Design review of a nanobody against a UPF0033 domain-containing protein

The target was a UPF0033 domain-containing protein from the Terrabacteria group.

Target sequence: MVVELDLRGSICPGPTVETLAVLKALPPGGRLTVITDYPPARQTIPRLVEQRRCSWRITEDDGKTFHMEIVKGG

Starting nanobody, numbered sequentially along the chain: ELQLVESGGGLVQAGGSLTVSCAASGFTGDYLLQHWSRQAPGKERELVATIDRDGSTNYADTVKGRFTISRDNAKNTLYLQMNSLKPEDTAMYYCARVPFGPKSRTYWGQGTQVTVSG

Predicted starting complex, target first:
């Protein structure tokens, strides 16, 4: 399952919380690409998805908006 | 386009119960995720309850055992049953839904106010 999730402009409850909620809903091996312009997410999403045995990488970044691909472990 | 409207909020005494609802229009497909979040004055919005495509639910520890998320797919409506309400449950309650599909986003309602007096 592959999902692209556009969270640009979302600051409450914040892209990090929404990313984790959607990631929990995916099957193991599912791929989630998050599009966000919320600067703190650059640090918080990687930290939290790694704790949940997920891998991540940034695939696009123009300094304002970035795309993060997350693969659900398991 | 998917539009969400919450209803059922109001004033309730501590220990009481209340059901809030979220009707959706403009989309008739499946949802990857549906959830309720809440925001109290001066605080960040917090996730309260989720229900995924297969019907699995999850709850914040602060509401577990008191709140129940449910859905009626035929009516395209999401519910939150709130029991044993406490003053700290006072917040604006927001419905959110993530349509199932390869490109999606979170859609939010405008919220319904729940006030627990006590």
């Amino acid at each position: 399952m592959v999902v692209e999730l556009d969270l640009r402009g979302s600051i409450c409850p914040g892209p990090t919380v929404e990313t984790l909620a959607v990631l929990k809903a995916l099957p193991p091996g599912g791929r989630l690409t998050v599009i966000t312009d919320y600067p703190p997410a650059r640090q918080t999403i990687p930290r939290l998805v790694e704790q949940r045995r997920c891998s991540w990488r940034i695939t696009e970044d123009d300094g304002k908006t970035f795309h993060m691909e997350i693969v659900k472990g398991g | 386009e998917l539009q969400l409207v919450e209803s059922g909020g109001g004033l309730v005494q501590a220990g009481g119960s209340l059901t809030v609802s979220c009707a959706a229009s403009g989309f008739t497909g499946d949802y990857l995720l549906q959830h309720w979040s809440r925001q109290a004055p001066g605080k960040e919005r917090e996730l309260v309850a989720t229900i995924d495509r297969d019907g699995s639910t999850n709850y914040a520890d602060t509401v577990k055992g008191r709140f129940t998320i449910s859905r009626d797919n035929a009516k395209n409506t999401l519910y939150l049953q709130m029991n044993s309400l406490k003053p700290e449950d006072t917040a604006m309650y927001y419905c959110a839904r993530v349509p199932f599909g390869p490109k999606s986003r979170t859609y939010w309602g405008q919220g319904t106010q729940v006030t627990v007096s006590g």

All structures and effects on binding described here were computed rather than measured, and they may be mistaken.

Substituting binder Val98 to Lys, in CDR3, was strongly disfavored by the calculation. The valine had only grazed target Leu5, and with lysine the nanobody could not be placed reliably. A long, charged side chain probably fitted poorly beside that hydrophobic residue. The starting design remained the reference, the design on which each mutant was built and against which it was judged.

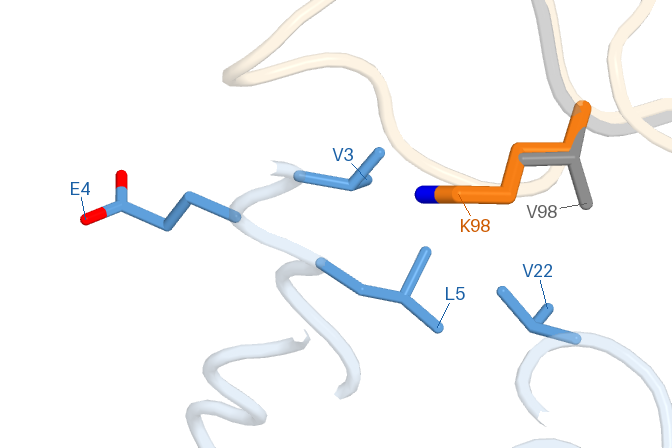
Binder Val98 to Lys laid onto the earlier pose, with the old side chain gray, the new one orange, and target Val3, Glu4, Leu5 and Val22 blue. Only one of the repeated predictions is pictured each time, with dashes for its possible hydrogen bonds; some don't hold up in repeat predictions, and the text doesn't count them.

Binder Thr106 to Ser, also in CDR3, was predicted to be advantageous. Serine kept the hydrogen bond to target Glu18 and added a backbone hydrogen bond with target Asp6. Elsewhere, binder His35 and Ser37 came against target Val17 and Pro13, respectively, and binder Pro102 gained a backbone bond with target Val3. Removing a methyl group while keeping the hydroxyl may have let the loop settle closer to the target's strand. This mutant became the reference.

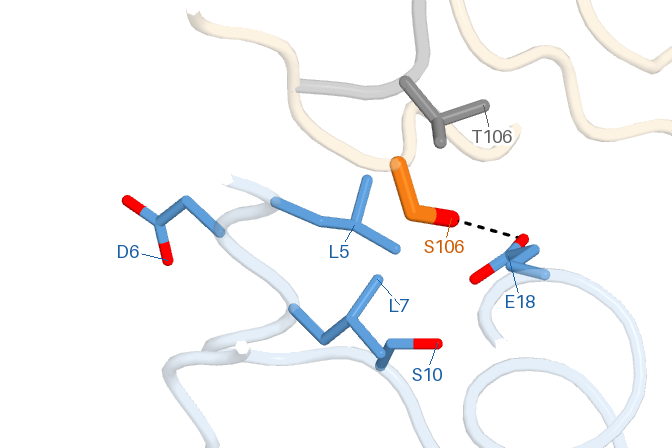
Binder Thr106 to Ser, with target Leu5, Asp6, Leu7, Ser10 and Glu18.

The CDR3 pair Pro102 to Leu and Ser104 to Arg was disfavored by the calculation. Leucine lost the proline's backbone hydrogen bonds with target Val3 and Glu4. Arginine kept the serine's backbone bond with target Asp6, lost the one with Glu4, and lay against Val3 instead of Val2. Binder Phe100 and Lys103 also lost contacts, although Arg105 gained a salt bridge with target Asp6. The pairing along the strand appeared to have loosened, but neither substitution could be blamed alone.

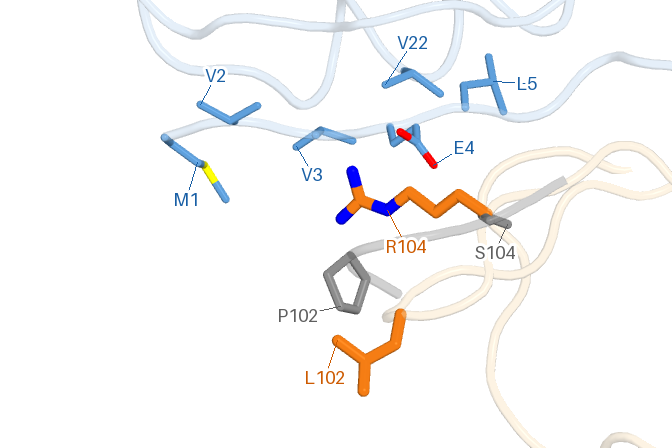
Binder Pro102 to Leu and Ser104 to Arg, with target Met1 through Leu5 and Val22.

Combining Asp52 to Glu in CDR2 with Ser104 to Thr in CDR3 was favored by the calculation. Aspartate had made no stable contact, whereas glutamate, longer by one carbon, reached target Lys24 and formed a salt bridge. Threonine preserved the serine's contact with target Val2 and its backbone bonds with Glu4 and Asp6, while binder Phe100 left target Met1. The salt bridge was a plausible source of the gain, though the substitutions were not separated. Both were carried into the new reference.

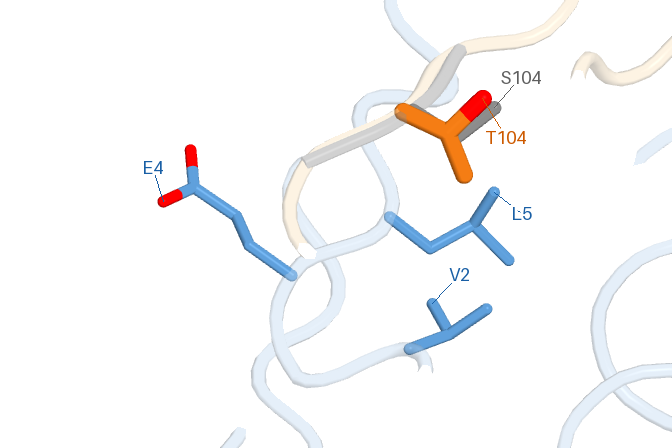
Binder Ser104 to Thr, with target Val2, Glu4 and Leu5.

Gly101 to Tyr, in CDR3, was predicted to be tolerated, with no clear change. Like glycine, tyrosine only brushed target Met1 and Val2, so the ring found little use, although neighboring binder Phe100 gained a contact with Val2. The reference kept its glycine.

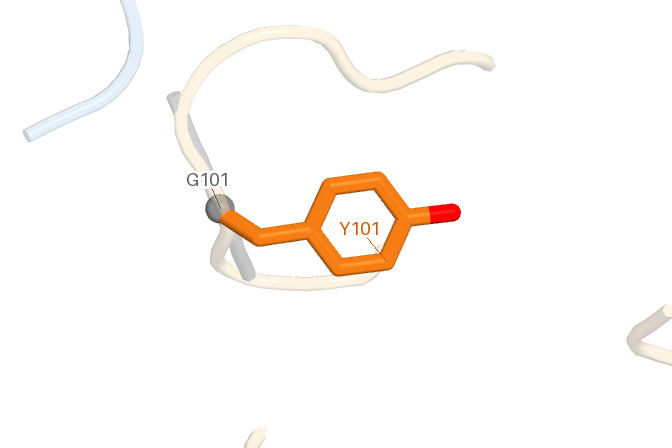
Binder Gly101 to Tyr, with no target residue near enough to draw.

Leu33 to Trp in CDR1, together with Gly101 to Tyr, was predicted to be severely damaging. Leucine had rested on Val17, Glu18 and Ala21 of the target's helix, and the mutant gave no dependable binding arrangement. Because Tyr101 alone had been tolerated, tryptophan was the likely cause, perhaps being too bulky to lie against the helix.

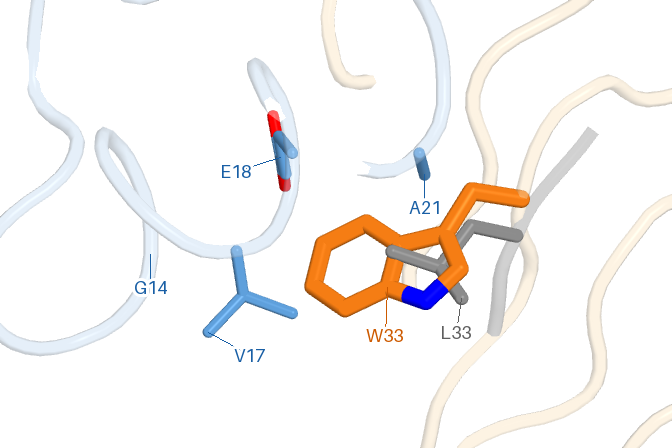
Binder Leu33 to Trp, with target Gly14, Val17, Glu18 and Ala21.

Binder Leu33 to Arg was heavily disfavored by the calculation. The leucine's fit against the helix gave way to a complex too uncertain to interpret. Although target Glu18 offered an opposite charge, the nonpolar Val17 and Ala21 around it probably suited a compact hydrocarbon side chain better.

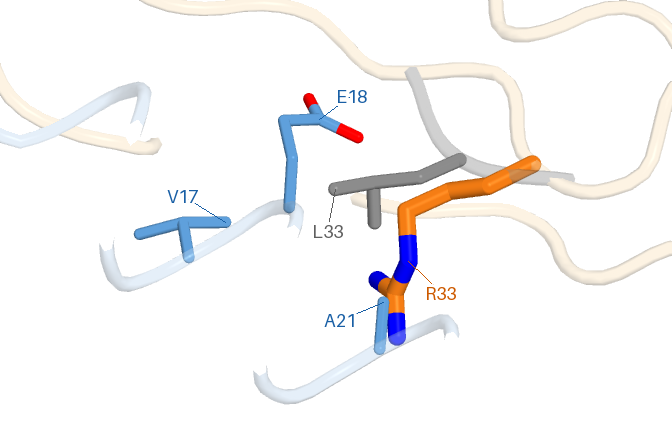
Binder Leu33 to Arg, with target Val17, Glu18 and Ala21.

A mutant carrying Leu33 to Ile in CDR1 and Arg105 to Lys in CDR3 was predicted to be neutral. Isoleucine held target Ala21 but not Val17 or Glu18, and lysine lay against target Asp6 as arginine had. Each substitution conserved its residue's chemistry, which may explain the tolerance. Neither was kept.

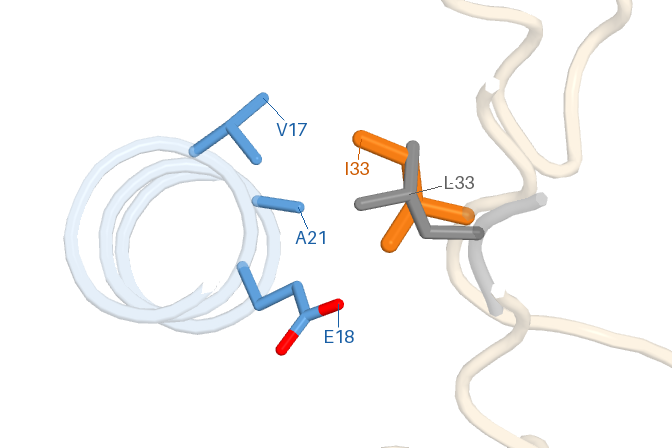
Binder Leu33 to Ile, with target Val17, Glu18 and Ala21.

Changing binder Gly101 to Thr was predicted to be advantageous. Threonine itself still only skimmed target Met1 and Val2, but binder Phe100 now rested on both, and binder Ser106 fitted against target Glu18. In exchange, Ser106 lost its backbone bond with target Asp6, and binder Trp108 its hydrogen bond to target Ser10. The benefit seemed indirect, possibly because a branched residue restricted the loop's shape more than glycine did. This mutant became the reference.

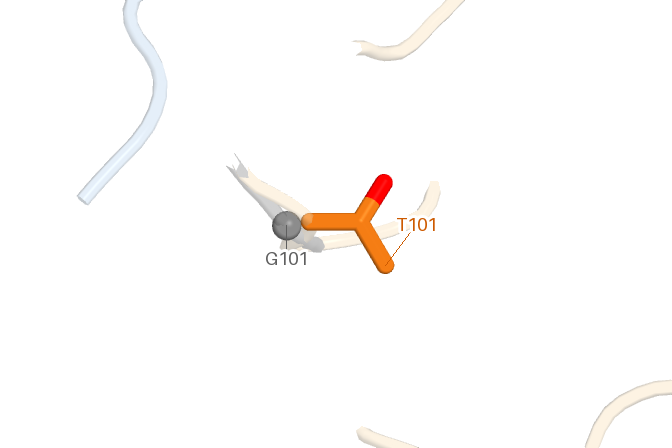
Binder Gly101 to Thr, with no target residue close enough to show.

Lys103 to Ile, in CDR3, was disfavored by the calculation. Either side chain lay against target Glu4. Binder Thr104 gained a contact with target Leu5 and binder Arg105 a hydrogen bond to the backbone of target Arg8, but binder Arg45 and Phe100 lost target Ile11 and Met1, respectively. Removing a positive charge beside the acidic Glu4 may have mattered, even without a modelled salt bridge.

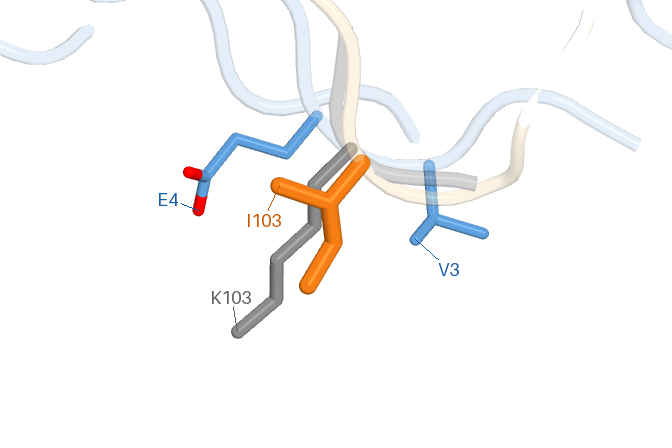
Binder Lys103 to Ile, with target Val3 and Glu4.

Together, Arg53 to Ile and Asn58 to Glu in CDR2 left the prediction essentially unchanged. Neither position engaged the target consistently, before or after. Binder Asp54 gained a salt bridge with target Lys24, but with no net benefit the reference stood.

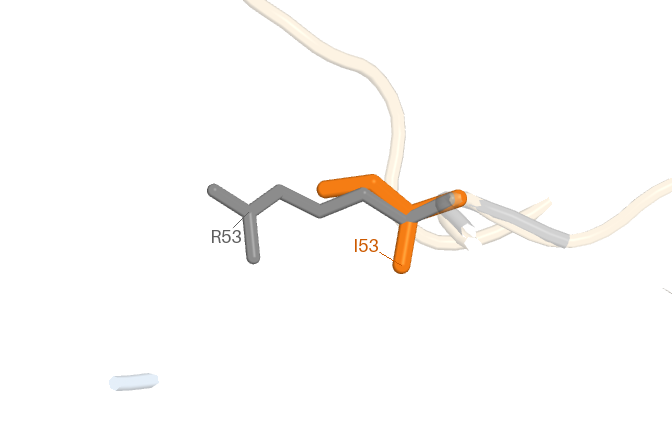
Binder Arg53 to Ile, with no target residue in drawing range.

Tyr31 to Trp in CDR1, paired with Asn58 to Glu, was predicted to be tolerated without gain. Both positions stayed free of lasting target contact, which probably explained the indifference. Binder Arg45 lost target Ile11 and binder Phe100 lost target Met1 at no evident cost. The pair was not adopted.

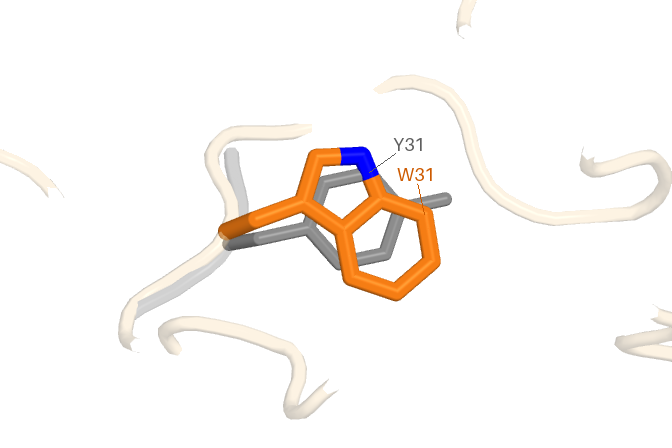
Binder Tyr31 to Trp, with no target residue near enough to appear.

In CDR3, Arg105 to Leu was predicted to be damaging. Leucine still lay against target Asp6, so the contacts alone did not explain the result. Since lysine had been tolerated here in a double mutant, a reasonable inference was that a positive charge suited the neighborhood of this aspartate.

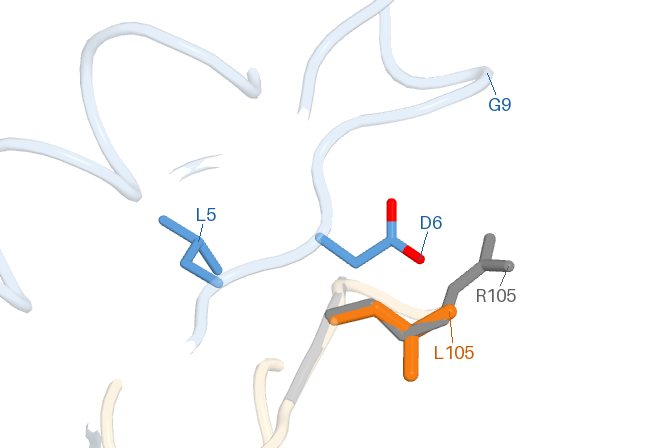
Binder Arg105 to Leu, with target Leu5, Asp6 and Gly9.

Leu32 to Arg, in CDR1, was strongly disfavored by the calculation. Leucine had covered target Ala21 and Val22, and no trustworthy placement emerged with arginine. This nonpolar part of the helix presumably offered nothing to compensate for burying a charge.

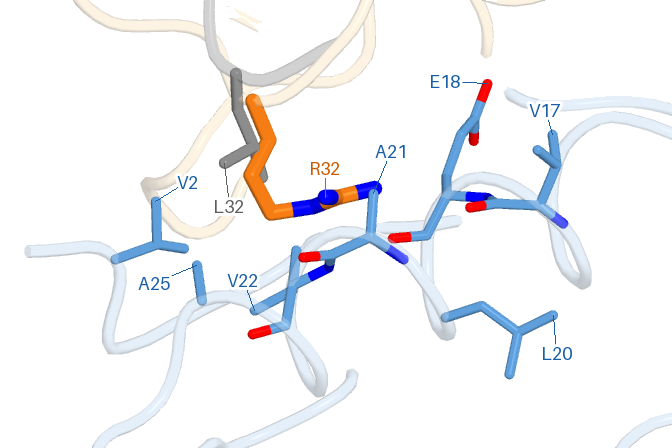
Binder Leu32 to Arg laid onto the earlier pose, with target residues including Glu18, Ala21, Val22 and Ala25.

For binder Val98 to Ile, the predicted effect was damaging. In this reference the valine touched target Glu18, and isoleucine kept that contact while adding target Leu5. Binder Thr104 also reached Leu5, but binder Ser106 lost its close fit against Glu18. Taken with the lysine mutant, this suggested little room for anything larger than valine.

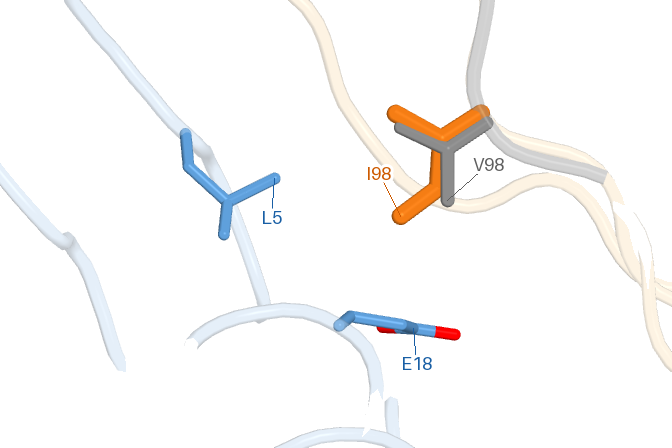
Binder Val98 to Ile, with target Leu5 and Glu18.

Binder Lys103 to Arg was neither favored nor disfavored by the calculation. Arginine met target Glu4 just as lysine had. Set beside the isoleucine result, this supported a preference for a long, positively charged side chain here. The reference retained lysine.

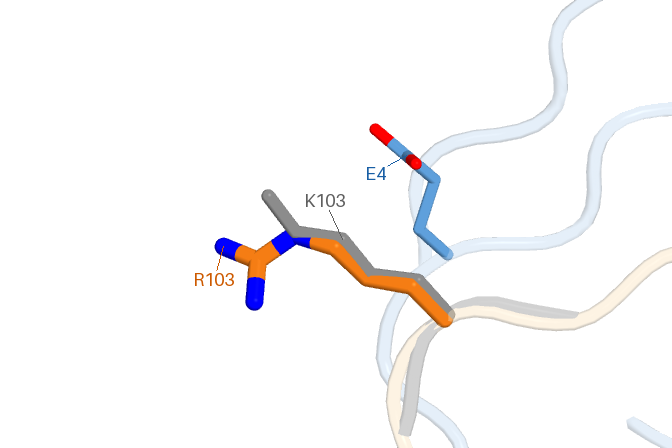
Binder Lys103 to Arg, with target Glu4.

The substitutions Thr101 to Gly and Thr104 to Ser, which restored the binder's starting residues, were predicted to be damaging. Both positions kept their own contacts, but binder Phe100 lost target Val2 and binder Ser106 no longer fitted closely against target Glu18. Those contacts had arrived with Thr101, consistent with a role in shaping the loop. Any separate contribution from Thr104 remained unresolved.

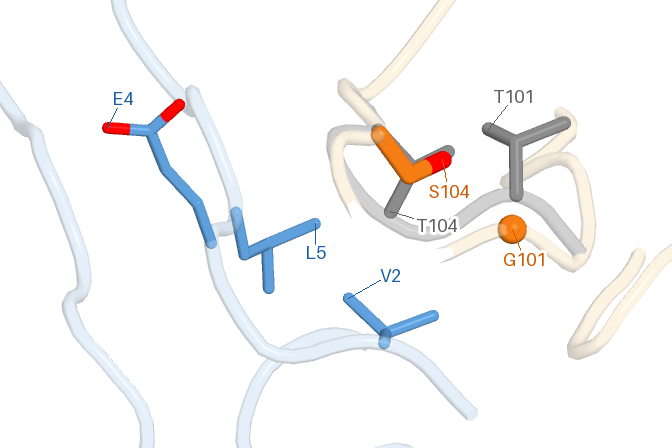
Binder Thr101 to Gly and Thr104 to Ser, with target Val2, Glu4 and Leu5.

His35 to Thr, in CDR1, was predicted to be tolerated, about level with the reference. Histidine had touched target Val17 and hydrogen-bonded to Glu18, whereas threonine simply lay against Glu18. Binder Leu32 lost target Ala21, and binder Ser37 and Arg45 lost target Pro13. A new salt bridge between binder Asp54 and target Lys24 may have offset these losses. Histidine was retained.

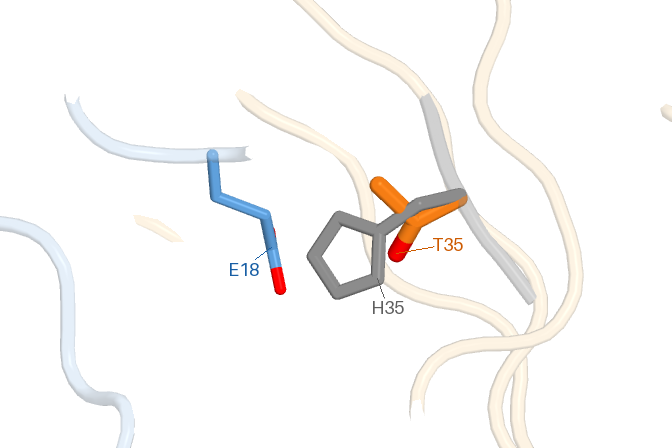
Binder His35 to Thr, with the old binder laid onto the new pose beside target Glu18.

Binder Thr101 to Phe was predicted to be severely damaging. The ring only grazed target Val3, where threonine had brushed Met1 and Val2. Binder Phe100 lost both of those residues, and binder Pro102 lost its backbone bond with Val3. New contacts from binder Thr104, Ser106 and Trp108 to target Leu5, Asp6 and Ser10, respectively, did not compensate. The loop appeared to shift away from the target's N terminus, but bulk alone was an incomplete explanation, since tyrosine had earlier been tolerated in place of glycine.

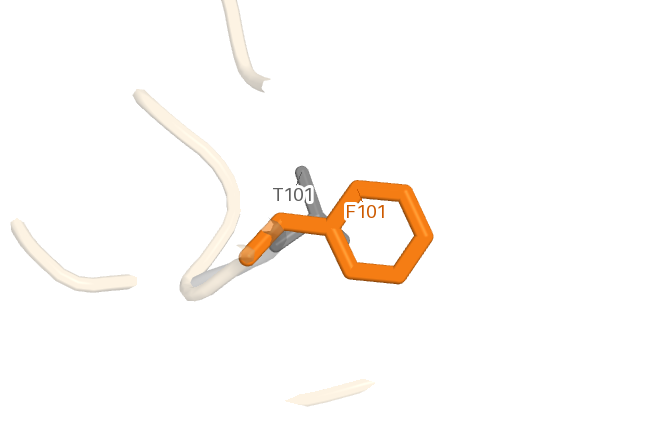
Binder Thr101 to Phe, with no target residue close enough to draw.

The best design overall carried Asp52 to Glu, Gly101 to Thr, Ser104 to Thr and Thr106 to Ser. The calculation strongly favored it over the start, and its interface was predicted with moderate confidence.

Final sequence: ELQLVESGGGLVQAGGSLTVSCAASGFTGDYLLQHWSRQAPGKERELVATIERDGSTNYADTVKGRFTISRDNAKNTLYLQMNSLKPEDTAMYYCARVPFTPKTRSYWGQGTQVTVSG

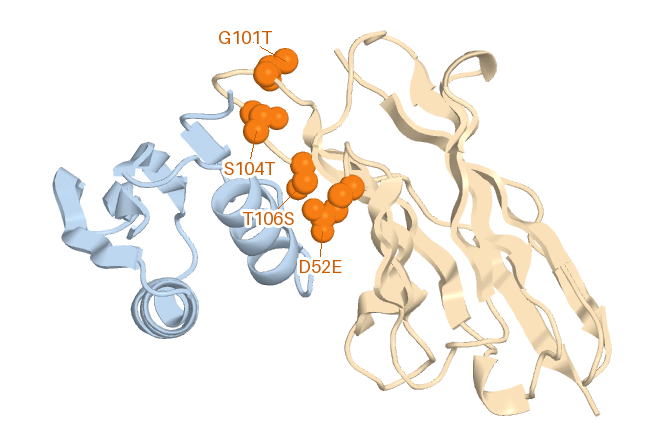
The whole final complex, with the target pale blue, the binder pale orange and the side chains that differ from the start as orange spheres.

The predictions favored a binder that engaged both the target's N-terminal strand and its helix. Along the strand, binder Pro102 and Thr104 supplied backbone hydrogen bonds to target Val3, Glu4 and Asp6, while binder Phe100 covered target Met1 and Val2. Threonine was the best residue tried at binder position 101, apparently through loop shape, and serine was preferred to threonine at 106, where it bonded to target Ser10 and Glu18. Lysine or arginine suited binder positions 103 and 105, beside the strand's acidic residues.

On the helix, the predictions favored medium-sized aliphatic side chains at binder positions 32 and 33, and valine at 98. Binder Glu52, favored together with Thr104, reached target Lys24. Framework residues Ser37, Arg45, Leu47 and Trp108 contacted the target between Ile11 and Val17 but were never varied, while binder positions 31, 35, 53 and 58 accepted the substitutions tried. The binder changes to avoid, by these predictions, were arginine at 32 or 33, tryptophan at 33, larger residues at 98, phenylalanine at 101, hydrophobic replacements at 103 or 105, and leucine at 102 combined with arginine at 104.